# Antibody substitutions against a Valvatida cystatin domain

An exposed valine, ringed by hydrophobic antibody side chains, stands out at this site on a cystatin domain-containing protein from Valvatida. All structures and outcomes here are computed, and none rests on a binding measurement.

Target, possibly one domain of the protein: MANTKGTPGGWSDPMPATPKIQGYADAVKPQVQEALGKDFAVYKAVLYIEQVVAGMNYKIKINVGGTNFIHVLLFVSLQGLVEFNQAWGGLKEDDPLEPPK

Starting Fv: VH: QVQLVQSGAEVKKPGASVKVSCKASGYSLTDFFIHWVRQAPGQRLEWMGWIIAFNGVTKYSQKFQGRVTITRDTSASTAYMELSSLRSEDTAVYYCAGQSTKGYHRGGLEYWGQGTLVTVSS VL: DIQMTQSPSTLSASVGDRVTITCRASQSVFGDLAWYQQKPGKAPKLLIYDVSNLHSGVPSRFSGSGSGTEFTLTISSLQPDDFATYYCQQDFLFTYTFGQGTKVEIK

Computed backbone of the complex, before any changes:
Amino acid sequence: MANTKGTPGGWSDPMPATPKIQGYADAVKPQVQEALGKDFAVYKAVLYIEQVVAGMNYKIKINVGGTNFIHVLLFVSLQGLVEFNQAWGGLKEDDPLEPPK
Amino acid sequence: QVQLVQSGAEVKKPGASVKVSCKASGYSLTDFFIHWVRQAPGQRLEWMGWIIAFNGVTKYSQKFQGRVTITRDTSASTAYMELSSLRSEDTAVYYCAGQSTKGYHRGGLEYWGQGTLVTVSS
Amino acid sequence: DIQMTQSPSTLSASVGDRVTITCRASQSVFGDLAWYQQKPGKAPKLLIYDVSNLHSGVPSRFSGSGSGTEFTLTISSLQPDDFATYYCQQDFLFTYTFGQGTKVEIK
């Protein structure tokens, strides 16, 4: 995929979550819960990074209660389809949002 | 400093095509979505489409699908918009505009060309 | 297609007035809304992105608010330089639609 040298279409710096980002996080919540084996009563997006592709990749930091955080990777197509990719559990607020490997 | 410089005014007859260029300087074209937006005299701004310059992916407004083609030449740091089957209602100023594909300010159309008047008359 | 409707189409105001322009979307655009200023014979200029974020170099008298389908641009104290036409624009799902514009005339 076409990050020539990783610069054009690179990942952004972290930004505060927006209602749109919360909406994407909500859309994949069932898959997130399945992947992590937990149901989340608290599920609030706080930060995200994004990458322009043929659509948009998002990695989202989500508060799941108190000091507990998860990260979620998802893709939004040019037609608005939201696709879950991966989730990481057991994180803290200061675990950095980093581009996926 | 990013600058978008467009080709000069054009006069065309109905049924012809026009191709407008938009040259980027001070930054790499590949850092942007390049949008094309037109404005007929006294009318609203009208989005026509964009190209992601680094990968060539395009999206067109439904209104212009089938008549508009947006391309780029990264080695020339230039984007192009071609509008075919011109009609008198296509008389407008055509703008190119840049929106970052990088980093931290992806909200709006930050950089604008000076505009290119295209006049379609018989 | 998401339609963007601005009101009013034209307004007249004096220097120092508080000016409010509204923009309504035909469906939720969440926070994917920008505002532009355009003066006669010039390209549009970005004022505000993502509803409320001022673009670099934009005076603090400009502010934006709203959510979902209803958005407002406010100029807290109108200045002579603010005579222009203002456009809202949504960019939800990689499509872009402008409102019809609001012309601000200084009395």

Numbering is sequential along each chain. Antibody residues are marked VH or VL; unmarked residues belong to the target.

Initially, VH Phe33, VH Ile52, VH Phe54 and VH Thr101 surround that valine, Val52. VH Trp50 and VL Phe94 meet Leu78, while VL Asp32 pairs with Lys20 and VH Arg106 with Glu50. Each mutant is compared with the incumbent, the best design so far.

## Glutamine in place of VH Thr30

Glutamine in place of VH Thr30, in CDR-H1, is predicted to improve binding. Threonine only grazes Pro8, in a target loop, whereas glutamine packs against it, probably thanks to its longer reach. This mutant becomes the incumbent.

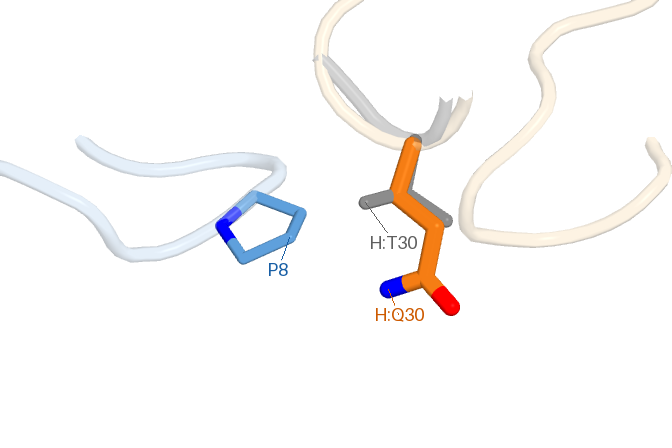
Glutamine in place of VH Thr30 beside Pro8, with the old side chain gray, the new one orange and target residues blue. In every panel, a dashed line is a polar contact in that particular model; the text goes by what most predictions agree on, which may be fewer bonds.

## Valine in place of VH Phe54, glutamine in place of VL Asp32

With these substitutions in CDR-H2 and CDR-L1, the modelled interaction gets much weaker. The phenylalanine ring covers Pro8, Gly9 and Val52, while the smaller valine finds no lasting contact. Glutamine still lies against Lys20 but, being neutral, loses the salt bridge. Either loss could contribute, and the incumbent stays.

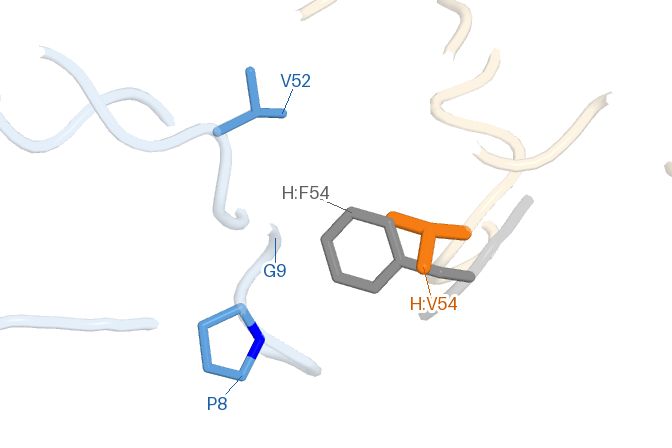
Valine in place of VH Phe54, with Pro8, Gly9 and Val52.

## Serine in place of VH Gly103, valine in place of VH Arg106

Predicted binding is essentially unchanged by this CDR-H3 pair, so neither is kept. Where glycine brushes Ser12, serine packs against it and adds a backbone-to-backbone hydrogen bond with Asp13. Arginine, only marginally touching Glu50 in the incumbent, gives way to a valine with no stable partner, and VL Phe30 loses Pro19. Gains and losses may cancel.

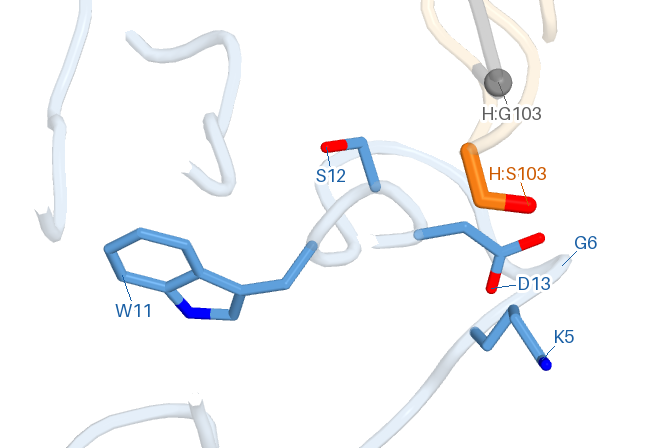
Serine in place of VH Gly103, near Ser12 and Asp13.

## Aspartate in place of VH His105

This CDR-H3 substitution is expected to leave affinity about the same. Histidine scarcely meets Glu50 and aspartate makes no persistent target contact, so little seems lost or gained. The incumbent remains.

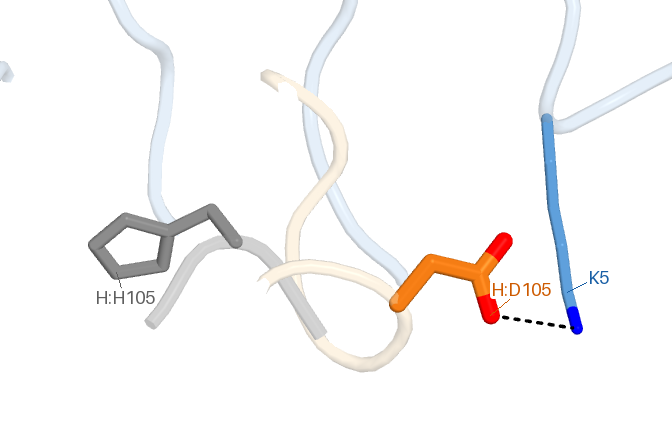
Aspartate in place of VH His105, with Lys5, the old binder superposed on the new pose.

## Threonine in place of VH Phe33, tyrosine in place of VH Phe54

Together these substitutions are predicted to impair binding, and both are dropped. Threonine, in CDR-H1, loses phenylalanine's packing on Val52. Tyrosine keeps Pro8 and Gly9 but trades packing on Val52 for a hydrogen bond to its backbone. Reduced hydrophobic cover for the valine is a plausible cause.

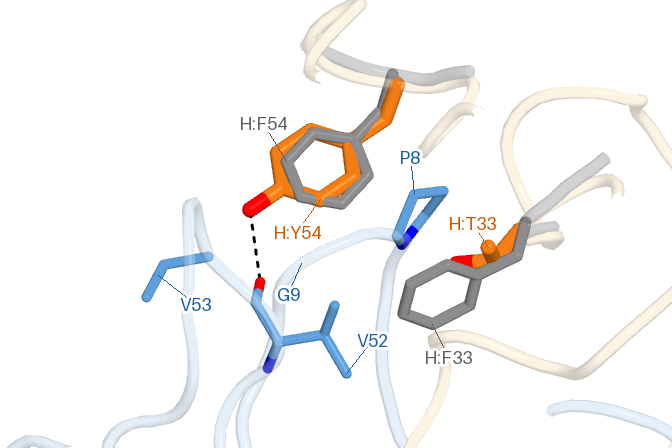
Threonine in place of VH Phe33 and tyrosine in place of VH Phe54, with Pro8, Gly9, Val52 and Val53.

## Tyrosine in place of VH Phe54, leucine in place of VH Lys102

The modelled interaction holds level with this pair, and the incumbent stands. Tyrosine makes the same trade at Val52, while leucine, in CDR-H3, extends lysine's packing on Gly6 to Thr7 and Pro8. This points to the loss of VH Phe33 as the previous mutant's problem, although leucine could be masking a cost of tyrosine.

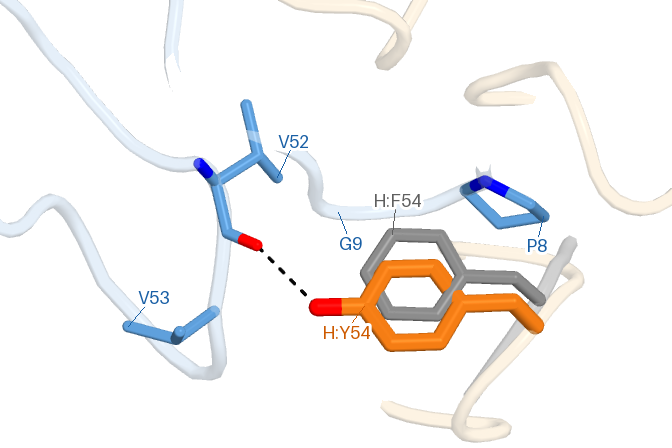
Tyrosine in place of VH Phe54, with Pro8, Gly9, Val52 and Val53.

## Histidine in place of VH Gly103, aspartate in place of VH His105

This combination is expected to enhance affinity and becomes the incumbent. Residue VH 103 swaps a faint contact with Ser12 for one with Glu50. Aspartate engages far more than the old histidine: it forms a salt bridge with Lys20, hydrogen-bonds to Tyr58, and packs on Glu50, bonding to it through its own backbone despite their like charges. VH Tyr104 gains a backbone hydrogen bond to Glu50 and packing on Met56, and VH Arg106 reaches Met15.

Since aspartate alone makes no predicted difference, replacing the flexible glycine with histidine may favor a loop shape that presents the acid to these partners. Histidine is not tested alone.

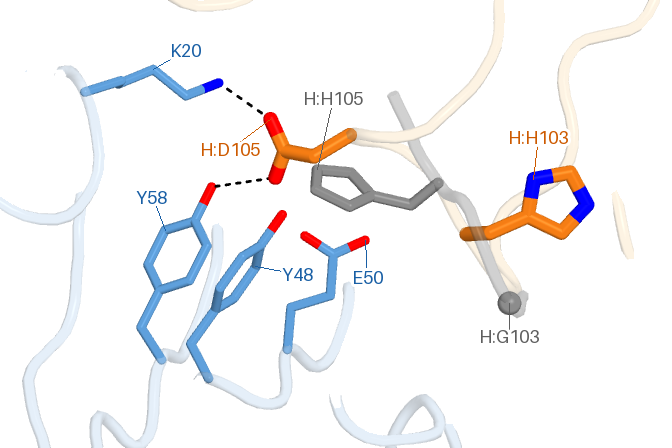
Histidine in place of VH Gly103 and aspartate in place of VH His105, with Lys20, Tyr48, Glu50 and Tyr58, the old binder superposed on the new pose.

## Proline in place of VL Phe30, isoleucine in place of VL Leu93

Predicted binding is improved, and both substitutions carry forward. Proline, in CDR-L1, rests against Lys20, which phenylalanine only skims in the incumbent. Isoleucine, in CDR-L3, adds Gln79 to leucine's contact with Gly80. Both seem to fit more snugly, but their contributions cannot be separated.

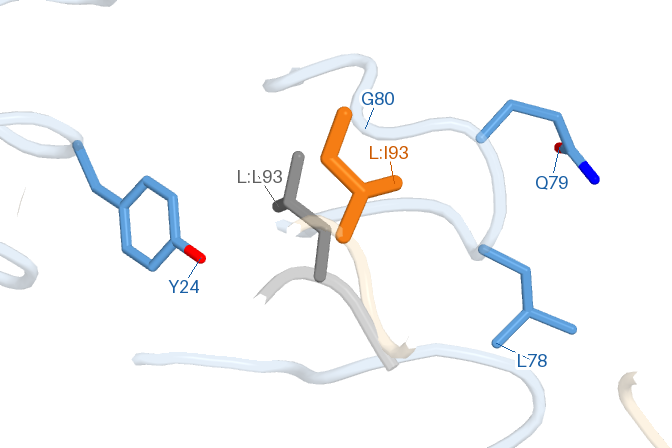
Isoleucine in place of VL Leu93, with Tyr24, Leu78, Gln79 and Gly80.

## Asparagine in place of VH Tyr104

This single CDR-H3 substitution is expected to reduce affinity sharply and is discarded. Tyrosine packs on Met56 and hydrogen-bonds to Glu50 through its backbone; asparagine merely brushes Lys5 and Asp13. VH Asp105 also loses its Lys20 salt bridge and its bond to Glu50, although VH Arg106 now pairs with Glu50. The ring apparently helps anchor the whole loop.

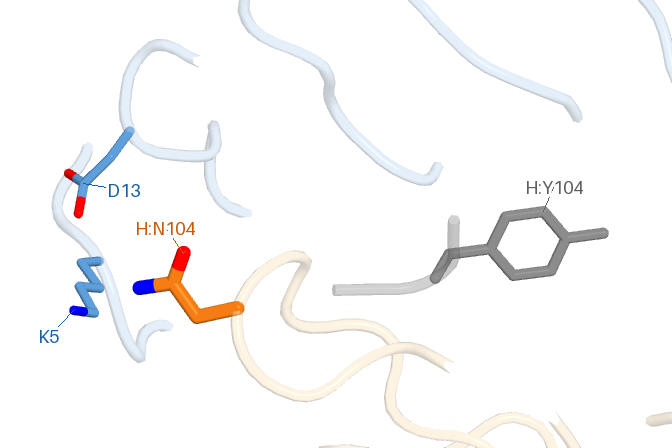
Asparagine in place of VH Tyr104, with Lys5 and Asp13, the old binder superposed on the new pose.

## Asparagine in place of VH Thr101, valine in place of VL Asp32

No clear change in predicted binding follows, so the incumbent stays. Asparagine, in CDR-H3, packs on Val52 as threonine does. Valine gives up the salt bridge and hardly touches Lys20. That bridge may be dispensable here, perhaps because VH Asp105 also pairs with the lysine.

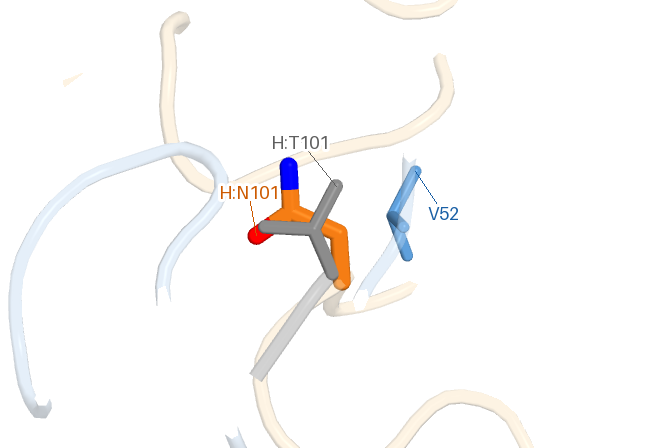
Asparagine in place of VH Thr101, beside Val52.

## Lysine in place of VH Tyr104

The modelled interaction gets weaker with lysine, which is not kept. It preserves tyrosine's backbone bond to Glu50 and packing on Met56, and VL Asp32 gains packing on Lys20. However, it brings a positive charge close to Lys20. Repulsion and the missing ring may explain the decline, while the retained contacts may explain why it is milder than with asparagine.

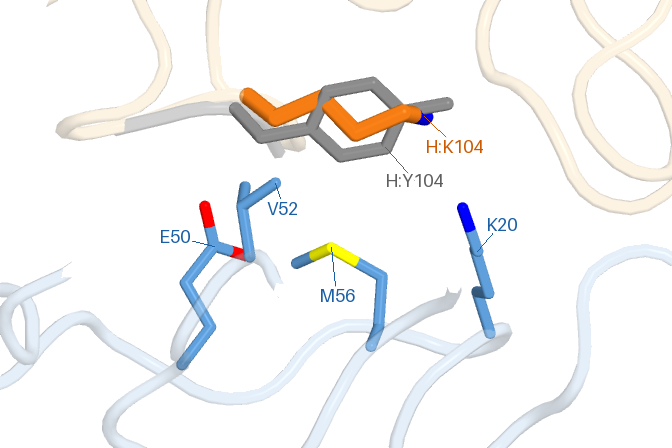
Lysine in place of VH Tyr104, with Lys20, Glu50, Val52 and Met56.

## Alanine in place of VH Asp31, isoleucine in place of VH Tyr104

Predicted binding is greatly reduced, and the pair is set aside. In CDR-H1, alanine and aspartate alike only graze Pro8. Isoleucine keeps Met56 but loses the backbone bond to Glu50, possibly because its branched shape seats the loop differently. Hydrophobic contact alone appears insufficient, though a cost from alanine cannot be excluded.

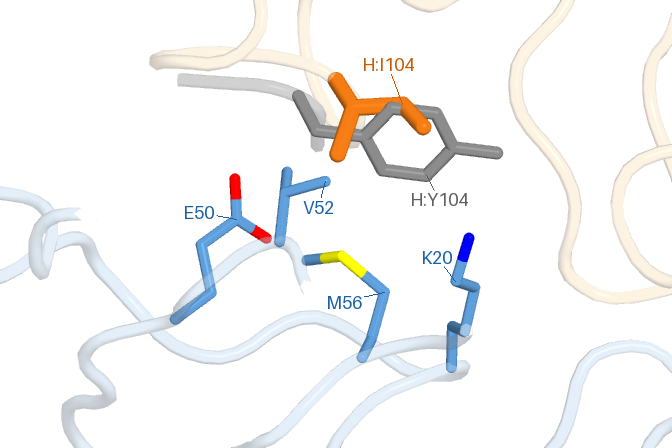
Isoleucine in place of VH Tyr104, with Lys20, Glu50, Val52 and Met56.

## Valine in place of VL Ile93

Valine leaves the modelled interaction much as it is, and isoleucine stays. Both pack on Gln79 and Gly80, suggesting that either branched side chain fits. Added packing of VL Pro30 on Pro19 and VL Asp32 on Lys20 brings no evident benefit.

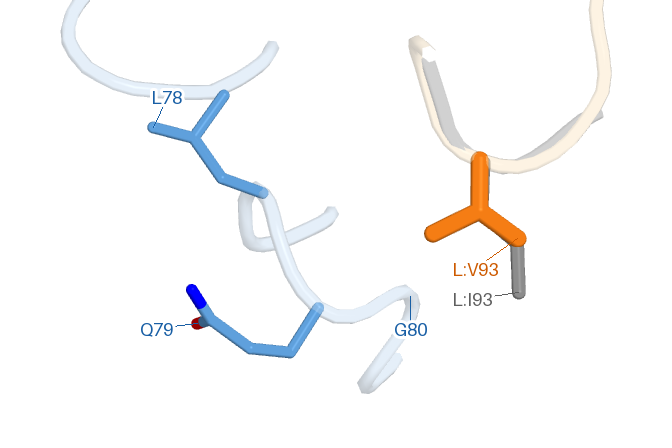
Valine in place of VL Ile93, with Leu78, Gln79 and Gly80.

## Tyrosine in place of VL Ile93, leucine in place of VL Phe94

These CDR-L3 substitutions are predicted to impair binding severely and are not retained. Tyrosine keeps Gly80 and exchanges Gln79 for Tyr24 and Val76. Leucine holds Leu78 but loses phenylalanine's contacts with Gly55 and Met56, and VH Asp105 stops packing on Tyr58. Either the added bulk or the lost ring could be responsible.

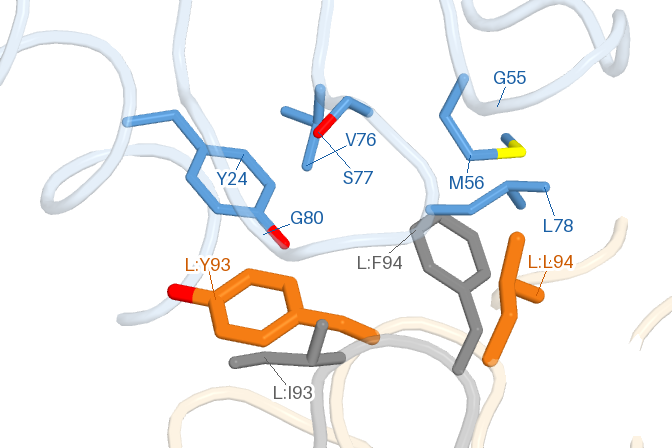
Tyrosine in place of VL Ile93 and leucine in place of VL Phe94, with Tyr24, Gly55, Met56, Val76, Leu78 and Gly80.

## Arginine in place of VH Ile52, proline in place of VL Asp50

The modelled interaction gets far weaker with this CDR-H2 and CDR-L2 pair, leaving the incumbent in place. Arginine still packs on Val52, and proline meets Thr18 and Pro19 where aspartate just grazes Thr18. But the pose shifts: VH Gln30 and VH Phe54 lose Pro8, and VH Trp50 loses Leu78. New contacts with Gly10, Met56 and the Val52 backbone apparently do not compensate. Either a long, charged side chain beside the valine or the rigid proline could drive the shift.

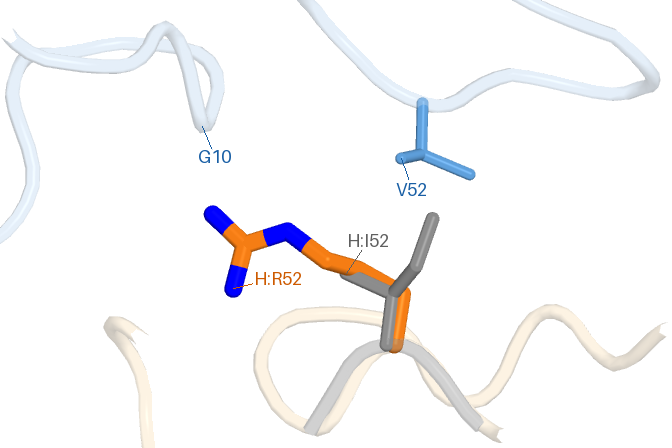
Arginine in place of VH Ile52, with Gly10 and Val52, the old binder superposed on the new pose.

## The resulting design

The best design carries VH Gln30, VH His103, VH Asp105, VL Pro30 and VL Ile93. Its predicted binding is greatly improved over the start, and its interface is modelled with confidence.

Final Fv: VH: QVQLVQSGAEVKKPGASVKVSCKASGYSLQDFFIHWVRQAPGQRLEWMGWIIAFNGVTKYSQKFQGRVTITRDTSASTAYMELSSLRSEDTAVYYCAGQSTKHYDRGGLEYWGQGTLVTVSS VL: DIQMTQSPSTLSASVGDRVTITCRASQSVPGDLAWYQQKPGKAPKLLIYDVSNLHSGVPSRFSGSGSGTEFTLTISSLQPDDFATYYCQQDFIFTYTFGQGTKVEIK

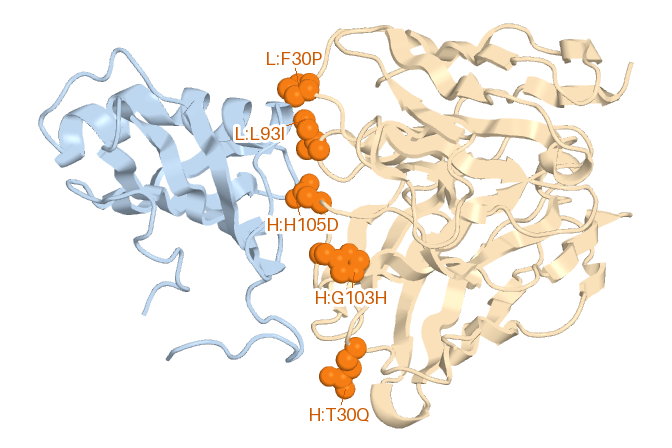
The whole final complex, with the target pale blue, the binder pale orange and side chains that differ from the start as orange spheres.

## What this target wants

The predictions favor hydrophobic cover for Val52 from VH Phe33, VH Ile52 and an aromatic ring at VH 54, with VH Gln30 reaching Pro8. On the strands, they favor VH Tyr104 against Met56 and VH Asp105, accompanied by VH His103, engaging Lys20, Glu50 and Tyr58. VL Phe94 spans Gly55, Met56 and Leu78, while isoleucine or valine at VL 93 suits Gln79 and Gly80. VL Pro30, introduced alongside that isoleucine, sits against Lys20.

The clearest thing to avoid is replacing VH Tyr104, whether with a small polar residue or a positive charge near Lys20. On the less direct evidence of paired substitutions, the predictions also disfavor shrinking the rings at VH 33, VH 54 or VL 94, enlarging VL 93, and combining arginine at VH 52 with proline at VL 50.